# Reading a nanobody interface on a phosphopantetheinyl transferase

The starting design is a 120-residue nanobody (VHH) that sits against a mostly helical patch of a 4'-phosphopantetheinyl transferase superfamily protein from Cyclobacteriaceae. All structures and outcomes here are computed, with each effect judged from how a predicted interface rates and none measured in the lab.

Target sequence: MKSFIGTDIESIERFQRLWTKKPHLLEKLFFSSELEKAKSSNHSAKHLTGLWCAKEAVLKAFAPVLELEVTLIEITKNPKGYPEAIIHHSEISSINYHLSISISHTGEMATATALVQILR

Starting nanobody: QVQLQESGGGLVQAGGSLRLSCAASGRTFDIFDVAWFRQTPGKEREFVAAIILISDRTLYADSVKGRLTISRGNAKNTVSLQMNVLKPDDTAVYYCAAPLRSNPFEYRYWGQGTQVTVSS

Predicted starting complex, target first:
């Protein structure tokens, strides 16, 4: 079994500025499911920044195995509230893997870590 | 190191149709999406539509939904914008644009623009 890790950290305010006055960027970079959940949260910019960090972390963790882009990575939550991902790539079903994701916020920052375990 | 060239603009009566094309050359594997923007004199550029190249996922500004369709063009490395039921308010210079895959928030490459004029 081989394991790969990815991490990302982003300022919530700095990230919000990247798409301020450019509302099409949210629709470009996030799935409608992700945007709907962020709209229902008390702090949508904080929520979206966490999702972005998670997408980047997953992309980095998969880089040795499969070339991805952030628009192929949909962050979801399981019933217990932990983050998971759907990988929208035609080759994903040919890879036997386990993916773990964690998202954290402190003050004005968001961060995420992804662990990809390639199974035999 | 990407060049973009628009074509297909012109004069059309209200209710009519036009098809715009964006041809990309150079290191086209480096771009994330192709988008159309439009601009009238004295106003800022306005997002119209985009297609994400890895997935063919499309997005549209609310003002053009149902009337405009973005797709891959018939020719290699082209993107097409089919414009139906055109209104005088659609009169603008139309630009195609593309960001680098490394920075999808910033449209790095722009064409020179093609004029669309819709008369009543």

Numbering runs sequentially along each chain, without an antibody numbering scheme.

Much of the binder gathers around target K28. D33 in CDR1 forms a salt bridge with it, while P104 and Y107 in CDR3 hydrogen bond to it, P104 through its backbone. From CDR2, R57 hydrogen bonds to the backbone of target E27 and K28, and L59 lies against the same pair.

On one side, binder F105 rests on a hydrophobic cluster of target F15, L18, L29 and W52. On the other, binder F32, I52 and I54 cover the target stretch from E69 to L72, and binder R101 pairs with target E67 and E69. Framework residues F37 and F47 lean on target H24.

Every mutation is in the binder. Each round is built on and compared with the reference, meaning the best design so far.

## Round 1: S55R

S55R is predicted to impair binding. The original CDR2 serine only grazes target L72, whereas arginine reaches the backbone of target K28 with a hydrogen bond and lies against target F31 and T71. Meanwhile, binder F32 loses target V70 and T71, and binder I52 also loses T71. The long side chain may be winning its contacts at its neighbours' expense. The starting design remains the reference.

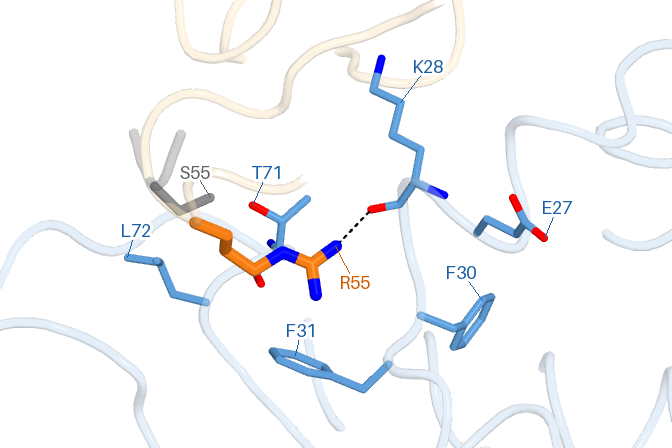
S55R near target K28, F31, T71 and L72, with the old side chain in gray, the new one in orange and target residues in blue. These views use one predicted model apiece and draw its polar contacts as dashes; only those that persist from model to model count as bonds in the text.

## Round 2: S55V

With S55V, predicted affinity is lower. Valine turns the serine's glancing touch on target L72 into real packing, but binder I54 comes off that same leucine and binder F32 loses target E69. This looks like a swap of one contact for another, with extra bulk at 55 again unsettling nearby residues. Serine stays.

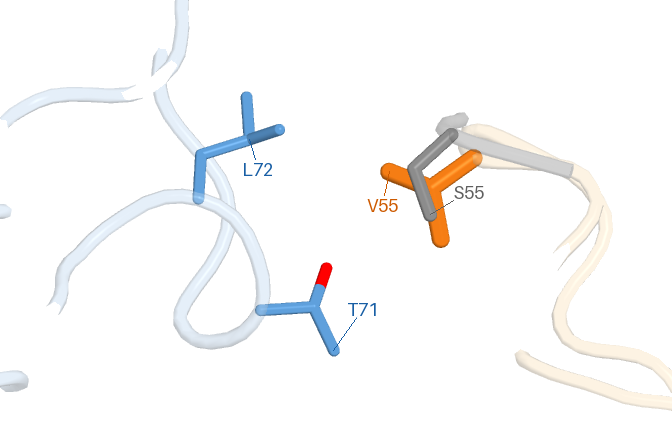
S55V beside target T71 and L72.

## Round 3: R57L

R57L is predicted to be severely damaging. Arginine at this CDR2 position donates hydrogen bonds to the backbone of target E27 and K28, while leucine scarcely reaches E27. Carbonyl oxygens near the end of a helix often lack partners, and a long, positively charged donor suits them well. Leucine has neither the length nor the donor groups, which likely explains the loss. The reference keeps R57.

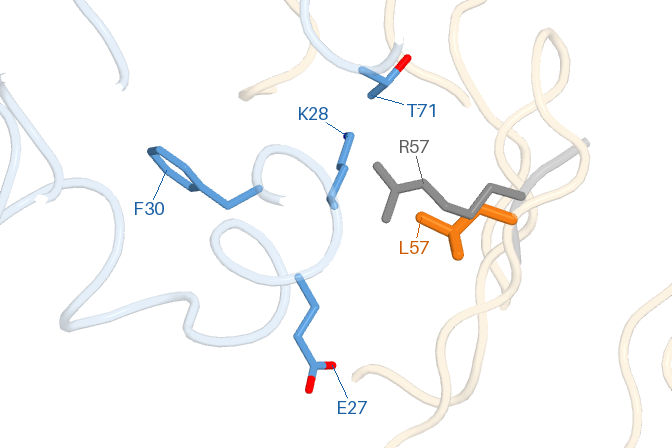
R57L with target E27, K28, F30 and T71.

## Round 4: L59Q

Predicted binding is sharply reduced by L59Q. Glutamine keeps the leucine's packing against target E27 and K28 and adds hydrogen bonds to E27 and the backbone of target H24. Elsewhere, binder I54 loses target L72.

These contacts do not readily explain so large a drop. One possibility is that leucine is a better cover for the aliphatic parts of E27 and K28, and that the new bonds fail to repay the cost of taking an amide out of water. Leucine is retained.

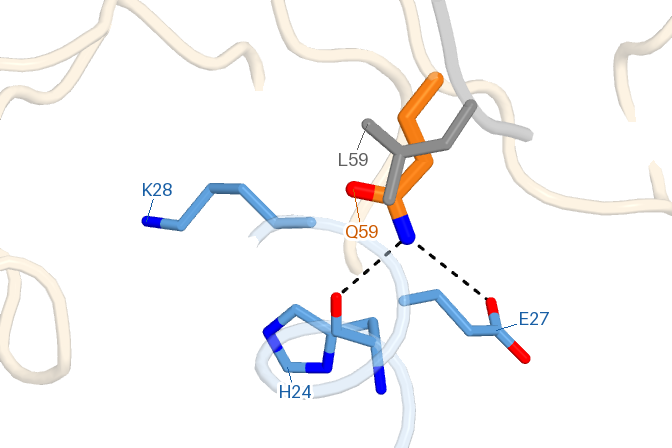
L59Q against target H24, E27 and K28.

## Round 5: F29S

F29S is predicted to improve binding. Neither phenylalanine nor serine at this CDR1 position makes a lasting contact with the target, so the contacts offer no explanation. An indirect effect on how the loop sits is plausible, but unproven. The F29S design becomes the reference.

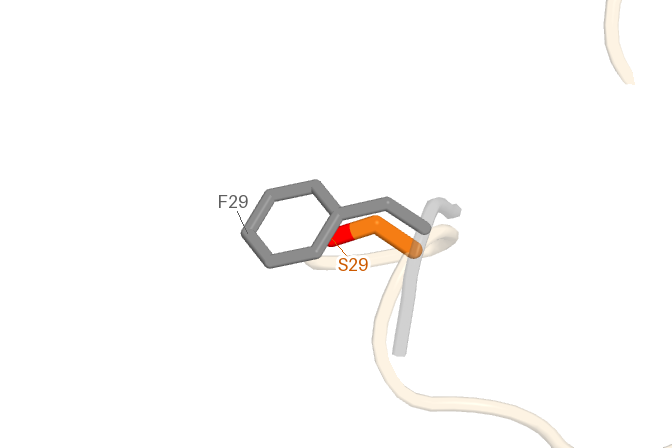
F29S, with no target residue close enough to be drawn.

## Round 6: S55R

On the F29S background, S55R gives lower predicted affinity. The serine has no consistent target contact here, and arginine again hydrogen bonds to the backbone of target K28 and meets target F31. Binder P104 picks up target W52 and binder Y107 picks up target L25, but binder F32 loses target K28, L29 and V70.

Every larger residue tried at 55 has cost F32 some packing, which suggests that a small side chain leaves this region better seated. The mutation is dropped.

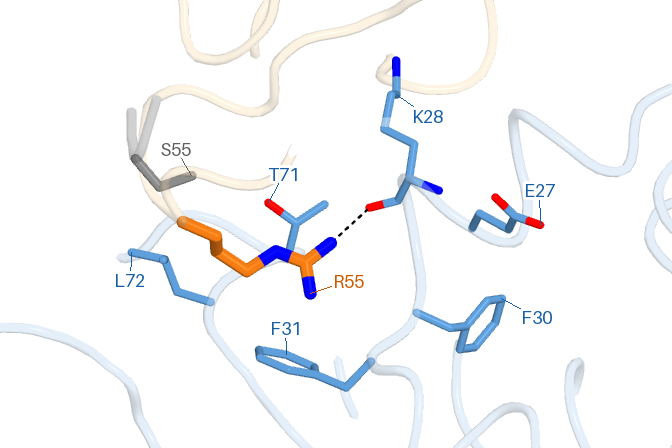
S55R near target K28, F30, F31 and T71.

## Round 7: P99A

P99A is predicted to be damaging on this reference. Proline and alanine at this CDR3 position both just brush target K28. The visible changes lie elsewhere, as binder F32 loses target V70 and binder I52 loses target T71. Replacing proline frees the backbone, and here that may shift the neighbouring loops slightly. The reference is still F29S alone.

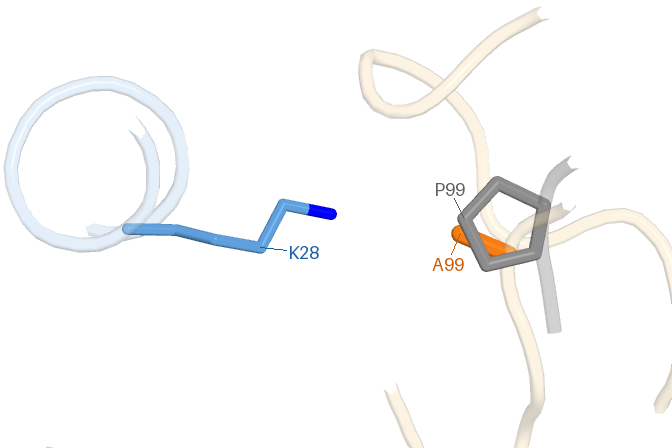
P99A next to target K28.

## Round 8: F32D

Predicted binding is reduced with F32D. The phenylalanine spans target K28, L29, E69, V70 and T71. Aspartate gives up that packing and puts a negative charge close to target E69, so lost surface and charge repulsion probably both contribute. A new contact between binder Y107 and target L25 does not make up for it, and the reference stands.

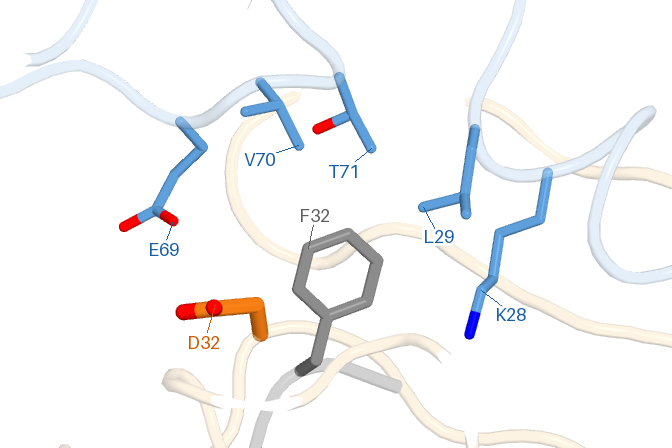
F32D among target K28, L29, E69, V70 and T71.

## Round 9: F32L+I52V

F32L+I52V is predicted to be advantageous. Both side chains shrink while staying hydrophobic. L32 holds on to target K28, E69 and T71 but gives up L29 and V70, and V52 keeps target T71 but no longer reaches K28.

CDR3 gains in return: R101 now packs against target E69, P104 against target W52 and Y107 against target L25. Trimming CDR1 and CDR2 may let it settle closer, although some of these contacts also appeared in variants that fared worse. The two mutations arrive together, so neither can take the credit alone. Both join F29S in the reference.

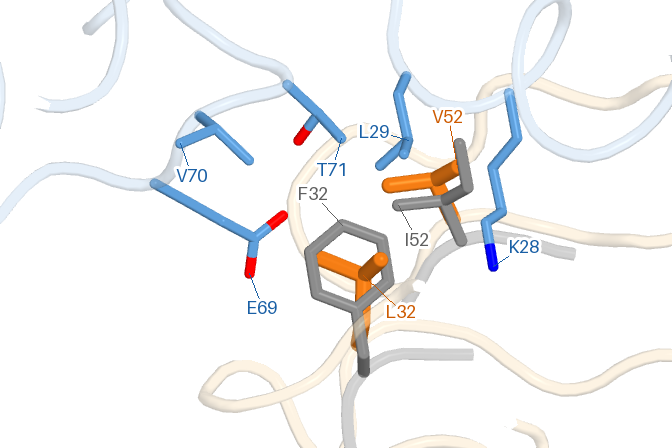
F32L+I52V with target K28, L29, E69, V70 and T71.

## Round 10: D33Y+I54R

D33Y+I54R is predicted to impair binding heavily. In the reference, D33 forms its salt bridge with target K28, and I54 lies on target E69 and L72. The variant cannot be placed on the target with confidence, so its contacts are unknown. Tyrosine removes the lysine's charge partner and arginine puts a charge where a hydrophobic group met L72, so either or both could be responsible. Neither is kept.

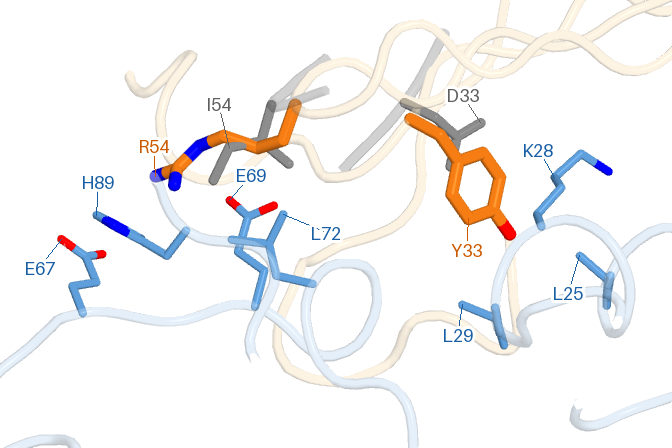
D33Y+I54R, with target residues including K28, E67, E69 and L72.

## Round 11: R57V+P104T

Predicted affinity is far lower for R57V+P104T. R57 had hydrogen bonded to the backbone of target E27 and K28, while P104 had bonded to K28 through its own backbone and nestled against target L29 and W52. No reliable binding mode emerges for the variant.

Valine lacks the arginine's donor groups, as leucine did in round 3, and that may be enough. Threonine could also loosen CDR3, but its share cannot be separated. The reference is unchanged.

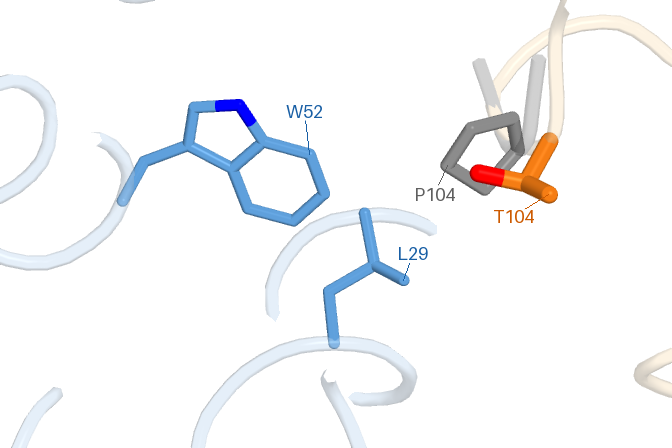
P104T near target L29 and W52, with the variant laid onto the earlier design's pose.

## Round 12: R101L

R101L is predicted to impair binding. In the reference, this CDR3 arginine both packs against target E69 and forms a salt bridge with it. Leucine preserves the packing and loses the salt bridge, a fairly clean hint that the positive charge is useful beside this acidic loop. Arginine stays.

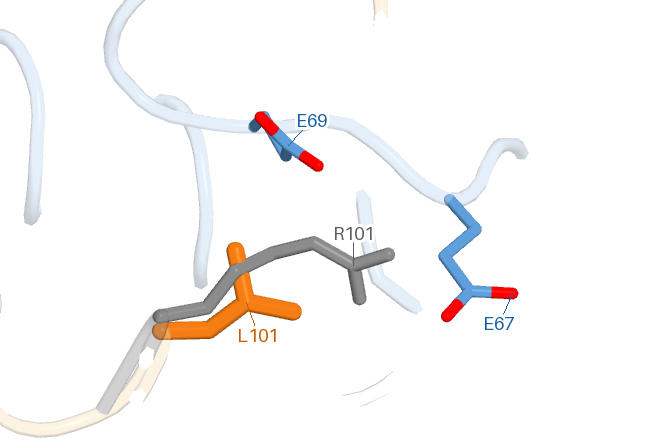
R101L facing target E67 and E69.

## Round 13: R57D

With R57D, predicted binding is greatly reduced. The arginine's hydrogen bonds to the backbone of target E27 and K28 are out of reach for aspartate, and the modelled complex has no dependable pose. A short carboxylate cannot donate to carbonyls and may be repelled by them and by E27. With both hydrophobic and acidic replacements faring badly, the arginine's reach and donor groups seem to be what matters. R57 is kept.

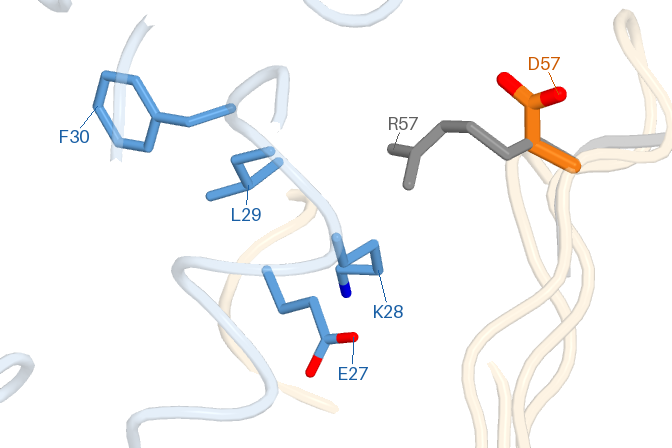
R57D near target E27, K28, L29 and F30, with the variant laid onto the earlier design's pose.

## Round 14: F105V+Y107W

F105V+Y107W is predicted to be highly damaging. In the reference, F105 sits among target R14, F15, L18, L29 and W52, while Y107 rests on target L25 and hydrogen bonds to K28. The variant's placement is too uncertain to read contacts from. Valine would fill much less of the hydrophobic cluster, and tryptophan adds bulk while removing the tyrosine hydroxyl. The blame cannot be divided, and both mutations are discarded.

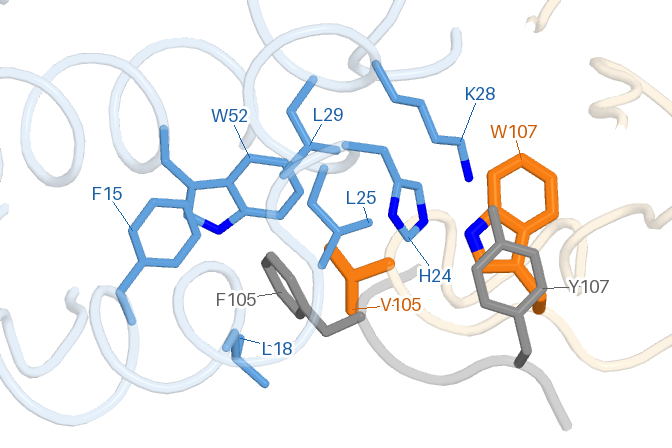
F105V+Y107W with target residues including F15, L18, L25, K28, L29 and W52.

## Round 15: P99A

On the current reference, P99A gives higher predicted affinity. As before, proline and alanine each make only slight contact with target K28, so direct contacts do not account for the gain.

The same mutation was unfavourable in round 7, when it disturbed binder F32 and I52. Those positions now hold leucine and valine, and no such losses appear. The smaller neighbours may accommodate a freer CDR3 backbone, so a mutation can be worth retesting once its surroundings change. P99A is carried forward.

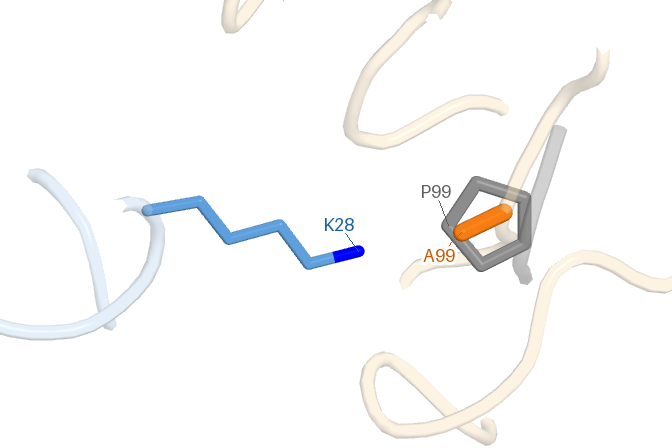
P99A beside target K28.

## Round 16: L32Y

L32Y is predicted to impair binding substantially. Leucine packs against target K28, E69 and T71. Tyrosine keeps K28 and T71, adds L29 and hydrogen bonds to the K28 backbone, but leaves E69. Binder R57 gains a hydrogen bond to the backbone of target F30, and binder F105 gains target L26.

Against that, two contacts gained in round 9 disappear: the packing of binder R101 on target E69 and of binder P104 on target W52. The bulky, hydroxyl-bearing ring may push CDR3 out of place, though the contacts only partly explain the size of the drop. Leucine remains.

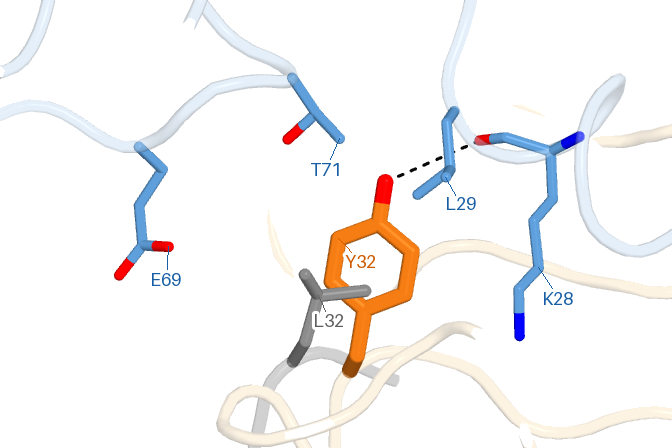
L32Y among target K28, L29, E69 and T71.

## Round 17: D33E+R101H

Predicted binding is strongly reduced by D33E+R101H. The pair alters two salt bridges, D33 to target K28 and R101 to target E69, and the variant finds no trustworthy position on the target. Glutamate keeps the charge but may be too long for the spot, while histidine is shorter than arginine and mostly neutral. Round 12 suggests that losing the charge at 101 has a cost, but D33E is never tested alone. The reference holds.

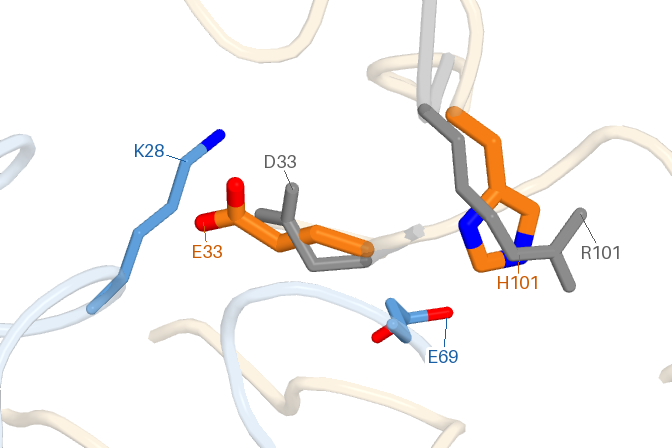
D33E+R101H near target K28 and E69, with the variant laid onto the earlier design's pose.

## The resulting design

The best design overall is F29S+F32L+I52V+P99A. Its predicted binding is greatly improved over the start, and its interface is modelled with confidence.

Final nanobody: QVQLQESGGGLVQAGGSLRLSCAASGRTSDILDVAWFRQTPGKEREFVAAIVLISDRTLYADSVKGRLTISRGNAKNTVSLQMNVLKPDDTAVYYCAAALRSNPFEYRYWGQGTQVTVSS

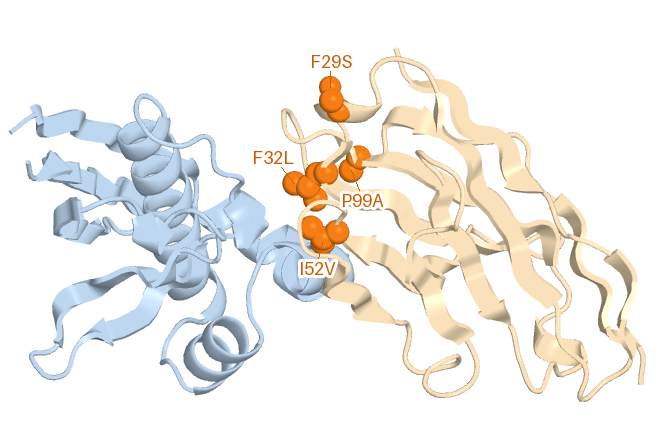
The whole final complex, with the target in pale blue, the binder in pale orange and the side chains that differ from the start as orange spheres.

## What this target wants from a binder

The predictions favor a binder that surrounds target K28. In the final design, D33 supplies the acidic partner, P104 and Y107 supply hydrogen bonds, and R57 reaches the lysine's backbone. Single mutations give the firmest support to arginine at binder position 57, leucine at 59 over target H24, E27 and K28, and arginine at 101 opposite target E69.

The favored design also keeps the large aromatic F105 on the target cluster of F15, L18, L29 and W52, and the hydrophobic I54 on target L72. These two, along with D33, P104 and Y107, were changed only in pairs, so their individual importance is inferred.

Around target T71, the predictions prefer modest hydrophobic side chains, with leucine at binder 32 and valine at 52 taken together. They also favor serine at binder 29, and alanine at 99 once that smaller pair is present.

They argue against aspartate or tyrosine at binder 32, added bulk at 55, glutamine at 59, and giving up either arginine at 57 or 101. Extra hydrogen bonds are a poor guide here, since S55R, L59Q and L32Y each add them and each lowers predicted affinity.